The target is an HPt domain-containing protein from Colwelliaceae, and the sequence used may represent only one of its domains. The site is a mostly helical surface with an adjoining loop, addressed here by a 77-residue minibinder. All structures and binding effects are computed, not measured, and may be mistaken.

Target sequence: MANFNGIDFDVGVSNVLGDEALFKEILVMFYQDHYLDGDKLQSAIQEKDIDSVKHIVHTLKGVACSVGAIDLFEATKVFDLAVNDDKREDFDRLFSKLSPEINRVMKGIELLLDVS

Starting binder sequence: NKRLRSLQKLLRAMEEVVAKNRDPNALQTIATLLEDIIDTSAEIIKEEKDPEIREGWIELHEKFVELYEKVIEILNQ

Initially, binder helices 1 and 2 cover the target's L22, I26 and M29, while the loop between them rests on target L17. Binder R3 reaches target Q32 and D33. Each variant is built on the running best and compared with it.

## Variant 1: N21→H and D36→S

The binding prediction for N21→H with D36→S is a large gain. In the binder loop, H21 touches target L17 just as asparagine did. On helix 2, S36 keeps the hydrogen bond to target H34 but removes a negative charge near target D33, and contact with target V63 passes to binder L33. Relief of charge repulsion is a plausible cause, although neither mutation is tested alone. Both are carried forward.

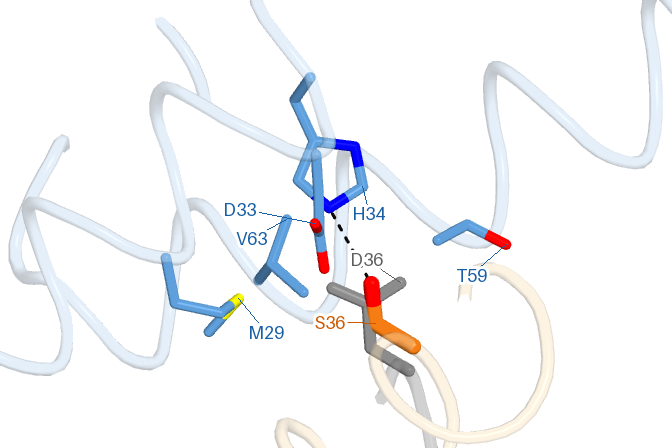
D36→S near target M29, D33, H34, T59 and V63, with the old side chain gray, the new one orange and target residues blue. These views use one predicted model apiece and draw its polar contacts as dashes; the text follows the consensus of the predictions, so the two can differ.

## Variant 2: A26→Y and D39→Y

The variant with A26→Y and D39→Y is predicted to bind far less tightly than the running best. On helix 2, Y26 extends alanine's contact with target L17 to N15 and V16, and Y39 lies against target H55, which aspartate only grazed. The added contacts do not explain the loss, though the rings may be too bulky. Neither is kept.

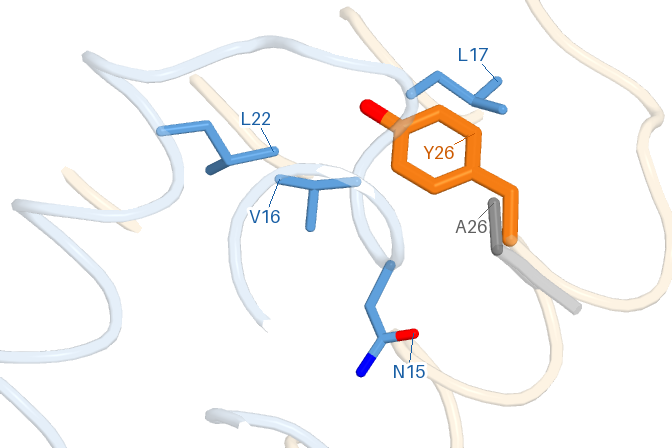
A26→Y beside target N15, V16, L17 and L22.

## Variant 3: L7→Y and L33→R

With L7→Y and L33→R, predicted affinity decreases sharply. Y7 on helix 1 stays against target M29 and adds a hydrogen bond to target D33. R33 on helix 2 abandons target I26, M29 and V63 for N15 and C65, and hydrogen-bonds to S66. The binder shifts, and its R3 loses target Q32. A charged side chain probably suits leucine's hydrophobic patch poorly, but the two effects are not separated. The pair is dropped.

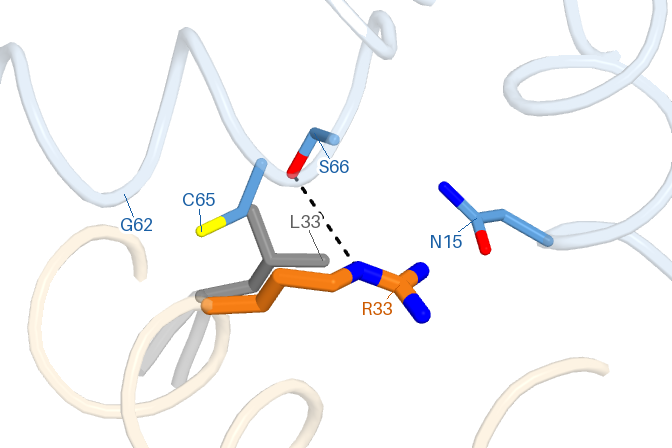
L33→R near target N15, G62, C65 and S66, with the old binder superimposed on the new pose.

## Variant 4: A13→L and T29→V

With A13→L and T29→V in place, the binder is expected to outbind the running best. On helix 1, alanine hardly reached target L22, whereas L13 meets both L22 and E25. On helix 2, V29 retains threonine's contacts with target N15 and S66 while replacing a hydroxyl with a methyl group. Either change could improve nonpolar packing, and both are carried forward.

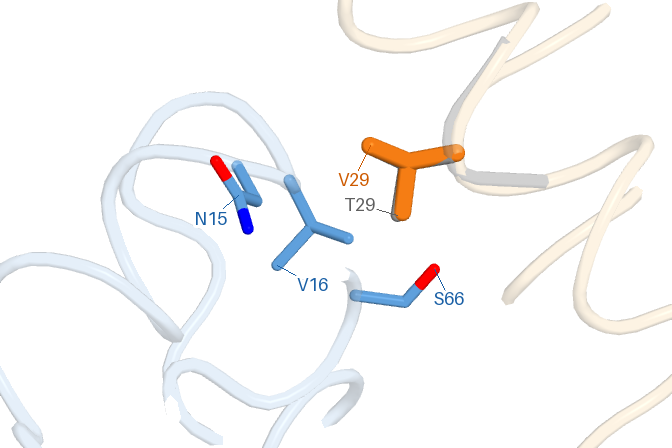
T29→V beside target N15, V16 and S66.

## Variant 5: L7→R

The predicted effect of L7→R is a gain. Arginine preserves this helix 1 position's contact with target M29 and adds a hydrogen bond to Q32 and a salt bridge to D33, although binder L33 loses touch with M29. A long aliphatic stem with a positive tip appears well matched to a methionine bordered by an acid. This variant becomes the running best.

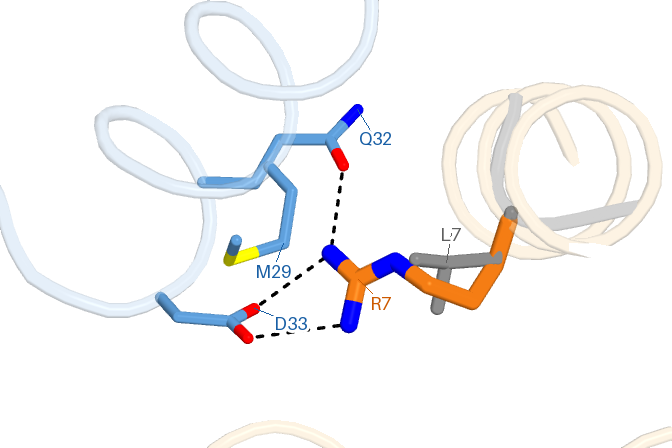
L7→R with target M29, Q32 and D33.

## Variant 6: R7→H and V17→F

The variant with R7→H and V17→F is modelled as binding about as tightly as the running best. H7 still touches target M29 and hydrogen-bonds to Q32 and D33, which may make up for the lost salt bridge. F17 on helix 1 adds target V16 and L17 to valine's contact with L22. Neither mutation is retained.

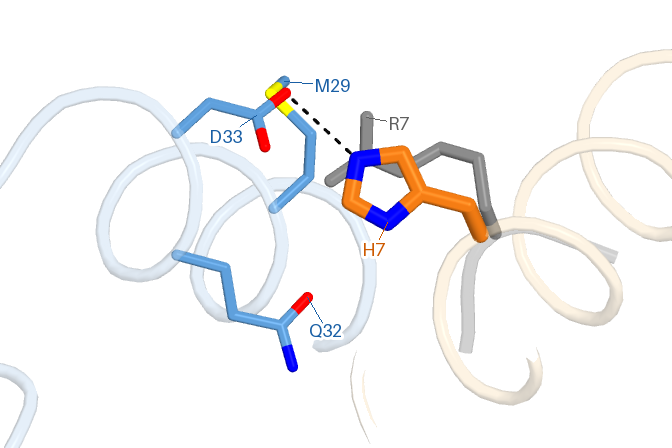
R7→H with target M29, Q32 and D33.

## Variant 7: R3→Y and S36→K

With R3→Y and S36→K, computed affinity falls steeply. Y3 on helix 1 still touches target Q32 but loses arginine's hydrogen bond to its backbone and the salt bridge to D33. K36 exchanges the hydrogen bond to target H34 for contact with V63, and nearby helix 2 residues lose target G62, V63 and S66. Either mutation could be responsible, and both are discarded.

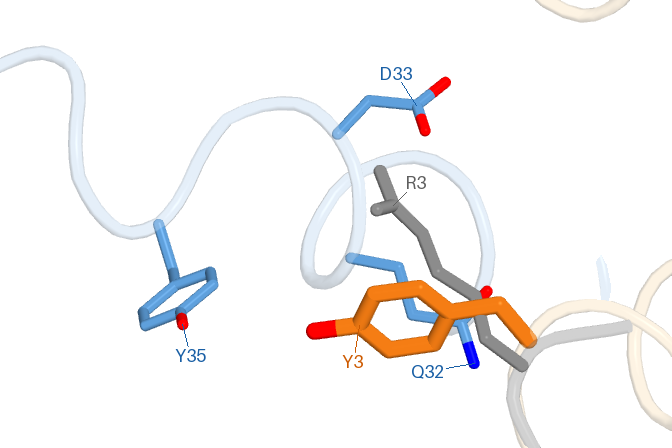
R3→Y near target Q32, D33 and Y35.

## Variant 8: L10→D and D39→E

With L10→D and D39→E in place, the binder is predicted to underperform the running best by a wide margin. Leucine on helix 1 spanned target E25, I26 and M29, but D10 reaches only M29, and binder R3 loses Q32 and D33. E39 gains a hydrogen bond to target H55. Placing an acid against hydrophobic residues and near target E25 is the likelier cause. The running best stands.

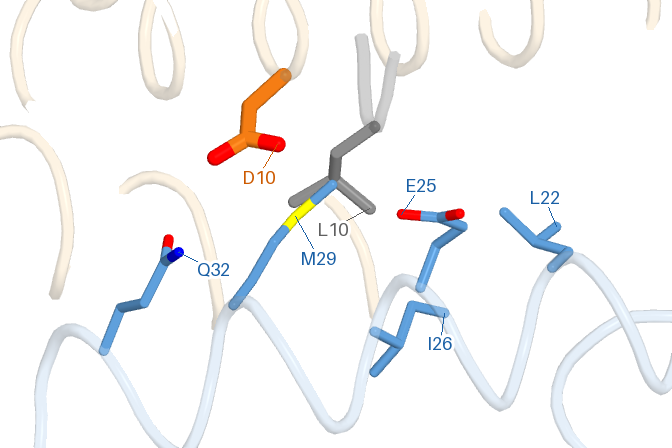
L10→D among target L22, E25, I26, M29 and Q32.

## Variant 9: R3→L and V29→E

The binding prediction for R3→L with V29→E is a large loss. L3 touches target Q32 but cannot reproduce arginine's hydrogen bond or salt bridge. E29 remains against target N15 and hydrogen-bonds to S66, while binder S36 loses its bond to target H34. Both the lost polar links and partial burial of a carboxylate may contribute. Neither mutation is kept.

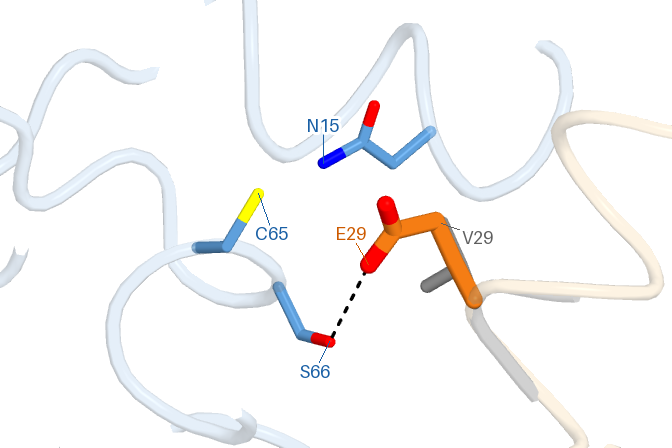
V29→E beside target N15, C65 and S66.

## Variant 10: V17→F

The V17→F variant is expected to bind about as tightly as the running best. Valine contacts only target L22, and phenylalanine also reaches V16, L17 and D19. As in variant 6, the wider footprint brings no evident benefit, suggesting a tolerant position. Valine stays.

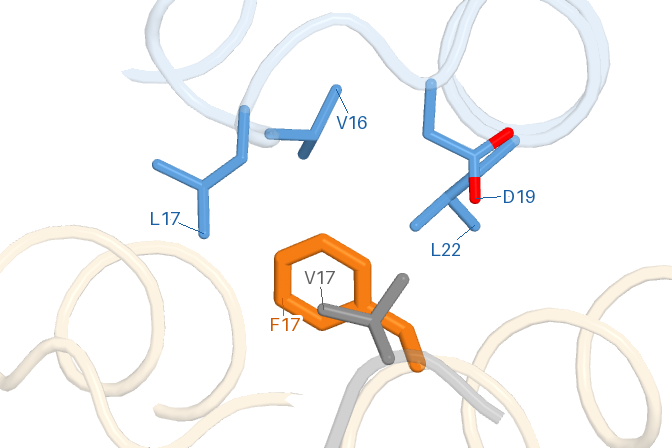
V17→F with target V16, L17, D19 and L22.

## Variant 11: L13→K

The L13→K variant's predicted affinity is maintained. Lysine keeps leucine's contacts with target L22 and E25 and adds A21, without forming a salt bridge to E25. Its aliphatic stem probably stands in for leucine, which is retained.

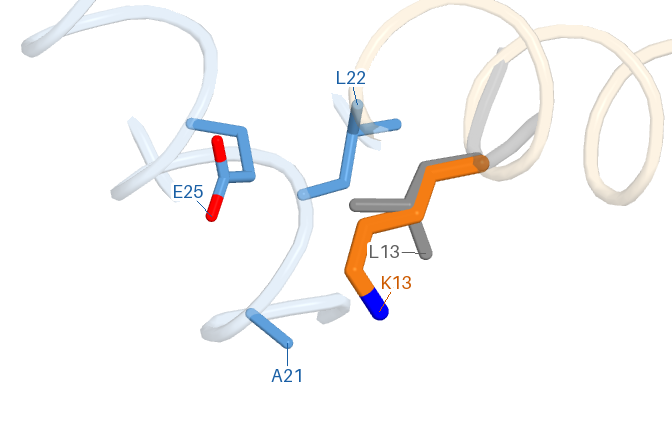
L13→K with target A21, L22 and E25.

## Variant 12: R3→L and D23→H

With R3→L and D23→H in place, the binder is modelled as underperforming the running best. L3 again lacks the bonds to target D33 and the Q32 backbone, and a new hydrogen bond from binder S6 to target E25 evidently does not compensate. In the loop, H23 rests on target L17 as aspartate did. The contacts point toward position 3 without isolating it. The pair is dropped.

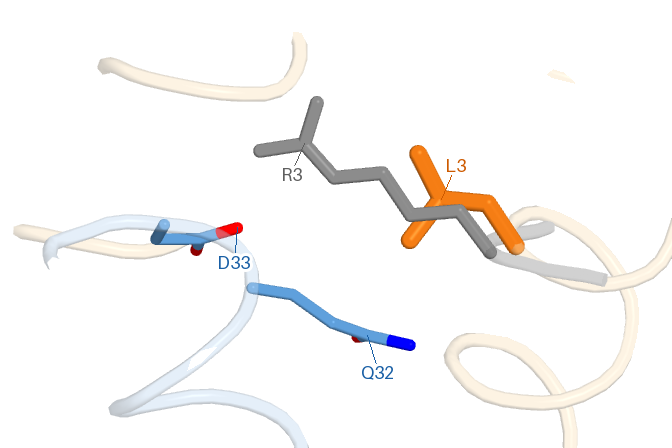
R3→L beside target Q32 and D33.

## Variant 13: L10→H

The predicted effect of L10→H is a large loss. Histidine still touches target E25 and M29 and forms hydrogen bonds with E25, including its backbone. However, it loses target I26, and binder L33 loses target V63. This single mutation suggests that polar bonds cannot replace leucine's hydrophobic fit here. L10 stays.

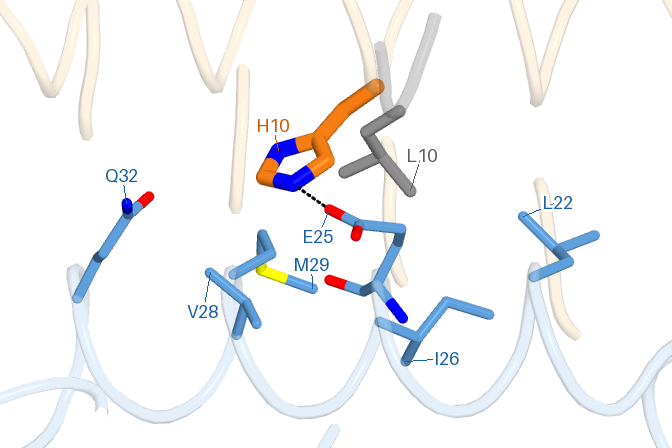
L10→H among target L22, E25, I26, V28, M29 and Q32.

## Variant 14: N25→S and L33→F

The variant with N25→S and L33→F is predicted to bind less tightly than the running best. Position 25 on helix 2 has no persistent target contact with either side chain. F33 adds target M29 and V67 to leucine's I26, V63 and S66, but binder V29 loses S66. The larger ring may push helix 2 out of place. Neither mutation is kept.

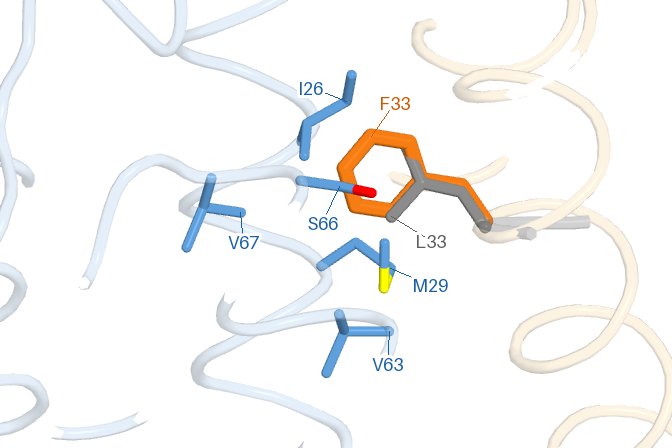
L33→F against target I26, M29, V63, S66 and V67.

## Variant 15: L13→Q

The L13→Q variant's computed affinity is essentially unchanged. Glutamine stays on target L22 and trades contact with E25 for a hydrogen bond to the A21 backbone. Together with the lysine result, this suggests that various side chains long enough to reach L22 will serve. Leucine is retained.

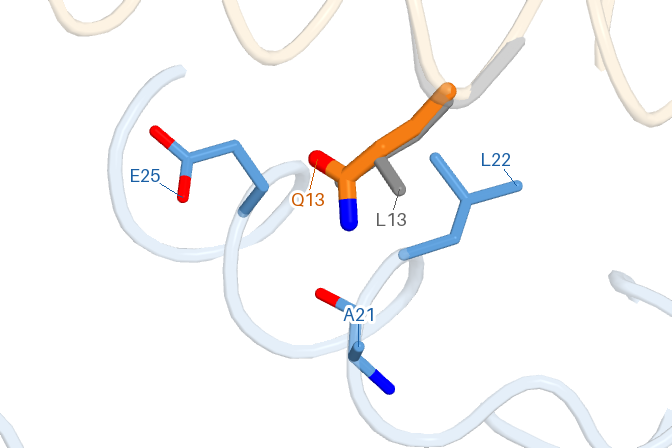
L13→Q with target A21, L22 and E25.

## Variant 16: R7→K

With R7→K in place, the binder is expected to match the running best. Lysine preserves the contact with target M29 and the salt bridge to D33 but drops the hydrogen bond to Q32, which therefore seems dispensable. Arginine stays.

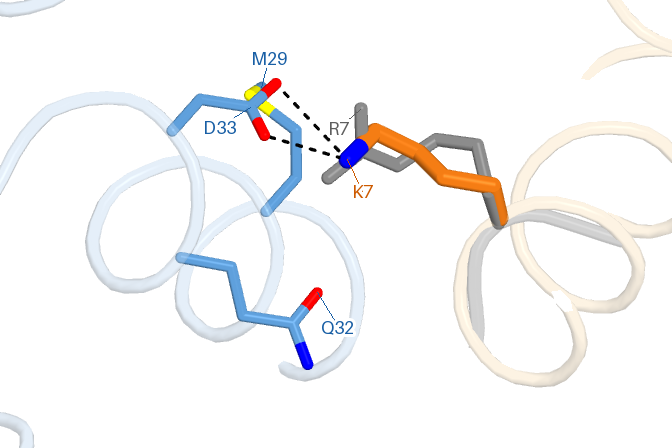
R7→K with target M29, Q32 and D33.

## Variant 17: S6→M and L10→N

The binding prediction for S6→M with L10→N is a large loss. M6 on helix 1 settles against target V28 and Q32, which serine only brushed. N10 keeps target M29 but loses E25 and I26, while binder R3, R7 and L33 also shed contacts. The result resembles the other polar replacements of L10, although M6 may contribute. Both are discarded.

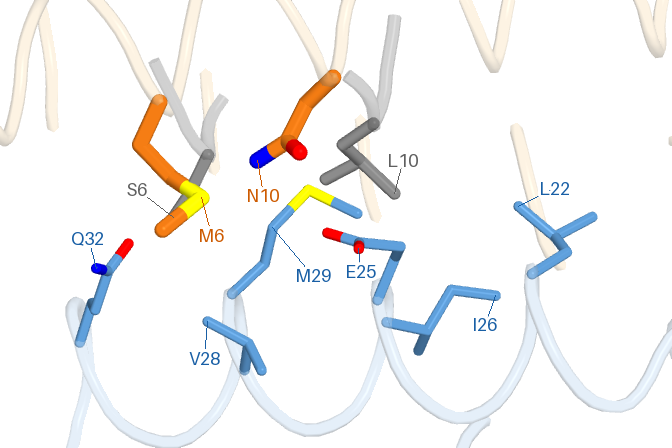
S6→M and L10→N near target L22, E25, I26, V28, M29 and Q32.

## Variant 18: S6→A and L33→F

The variant with S6→A and L33→F is modelled as binding less tightly than the running best. Like serine, A6 only skims target E25, V28 and Q32. F33 again gains target M29 and V67 while binder V29 loses S66. The same result with a different partner mutation implicates phenylalanine, though it is never tested alone. Neither is kept.

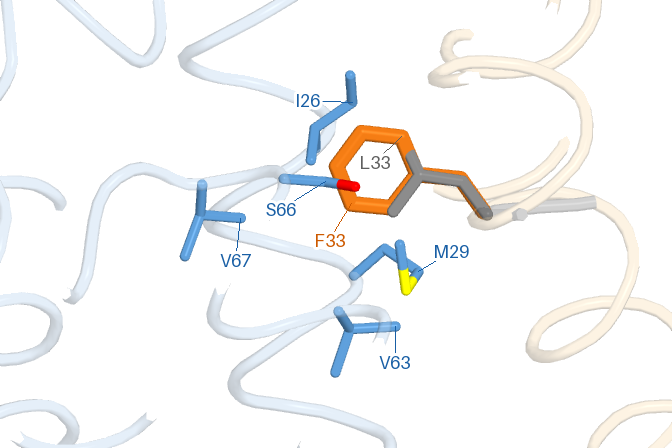
L33→F surrounded by target I26, M29, V63, S66 and V67.

## The final design and the target's preferences

The best design overall is variant 5, which carries L7→R, A13→L, N21→H, T29→V and D36→S. It is predicted to bind far better than the starting binder, with a confidently modelled interface.

Final binder sequence: NKRLRSRQKLLRLMEEVVAKHRDPNALQVIATLLESIIDTSAEIIKEEKDPEIREGWIELHEKFVELYEKVIEILNQ

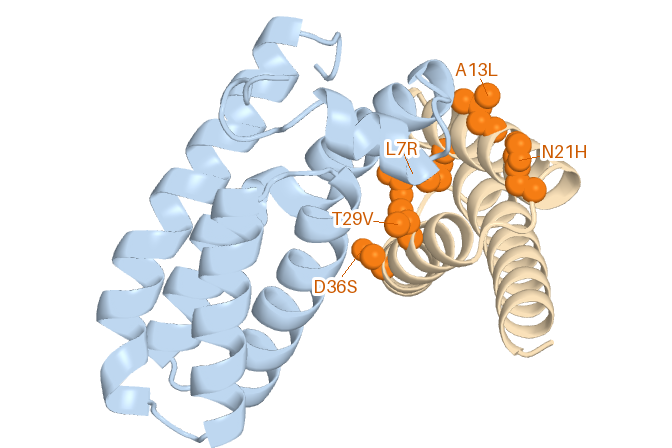
The final complex, with the target pale blue, the binder pale orange and side chains that differ from the start shown as orange spheres.

The predictions favor leucines at binder positions 10 and 33, covering the hydrophobic surface formed by target I26, M29 and V63. Beside this core, they favor side chains that engage target D33: arginine at position 3, and arginine, lysine or possibly histidine at position 7. On the evidence of paired mutations, position 36 suits a small, neutral hydrogen-bonding partner for target H34, and position 29 suits valine against target N15 and S66. Around target L22 there is more freedom, with leucine, lysine or glutamine accepted at position 13 and valine or phenylalanine at 17.

The predictions most clearly disfavor polar residues at position 10. Paired mutations also argue against arginine or phenylalanine at 33, loss of R3, a charge at 29 or 36, and tyrosines introduced together at 26 and 39. Extra contacts alone do not reliably improve predicted binding to this target, and the favored changes preserve the leucine core while matching the charge at its edge.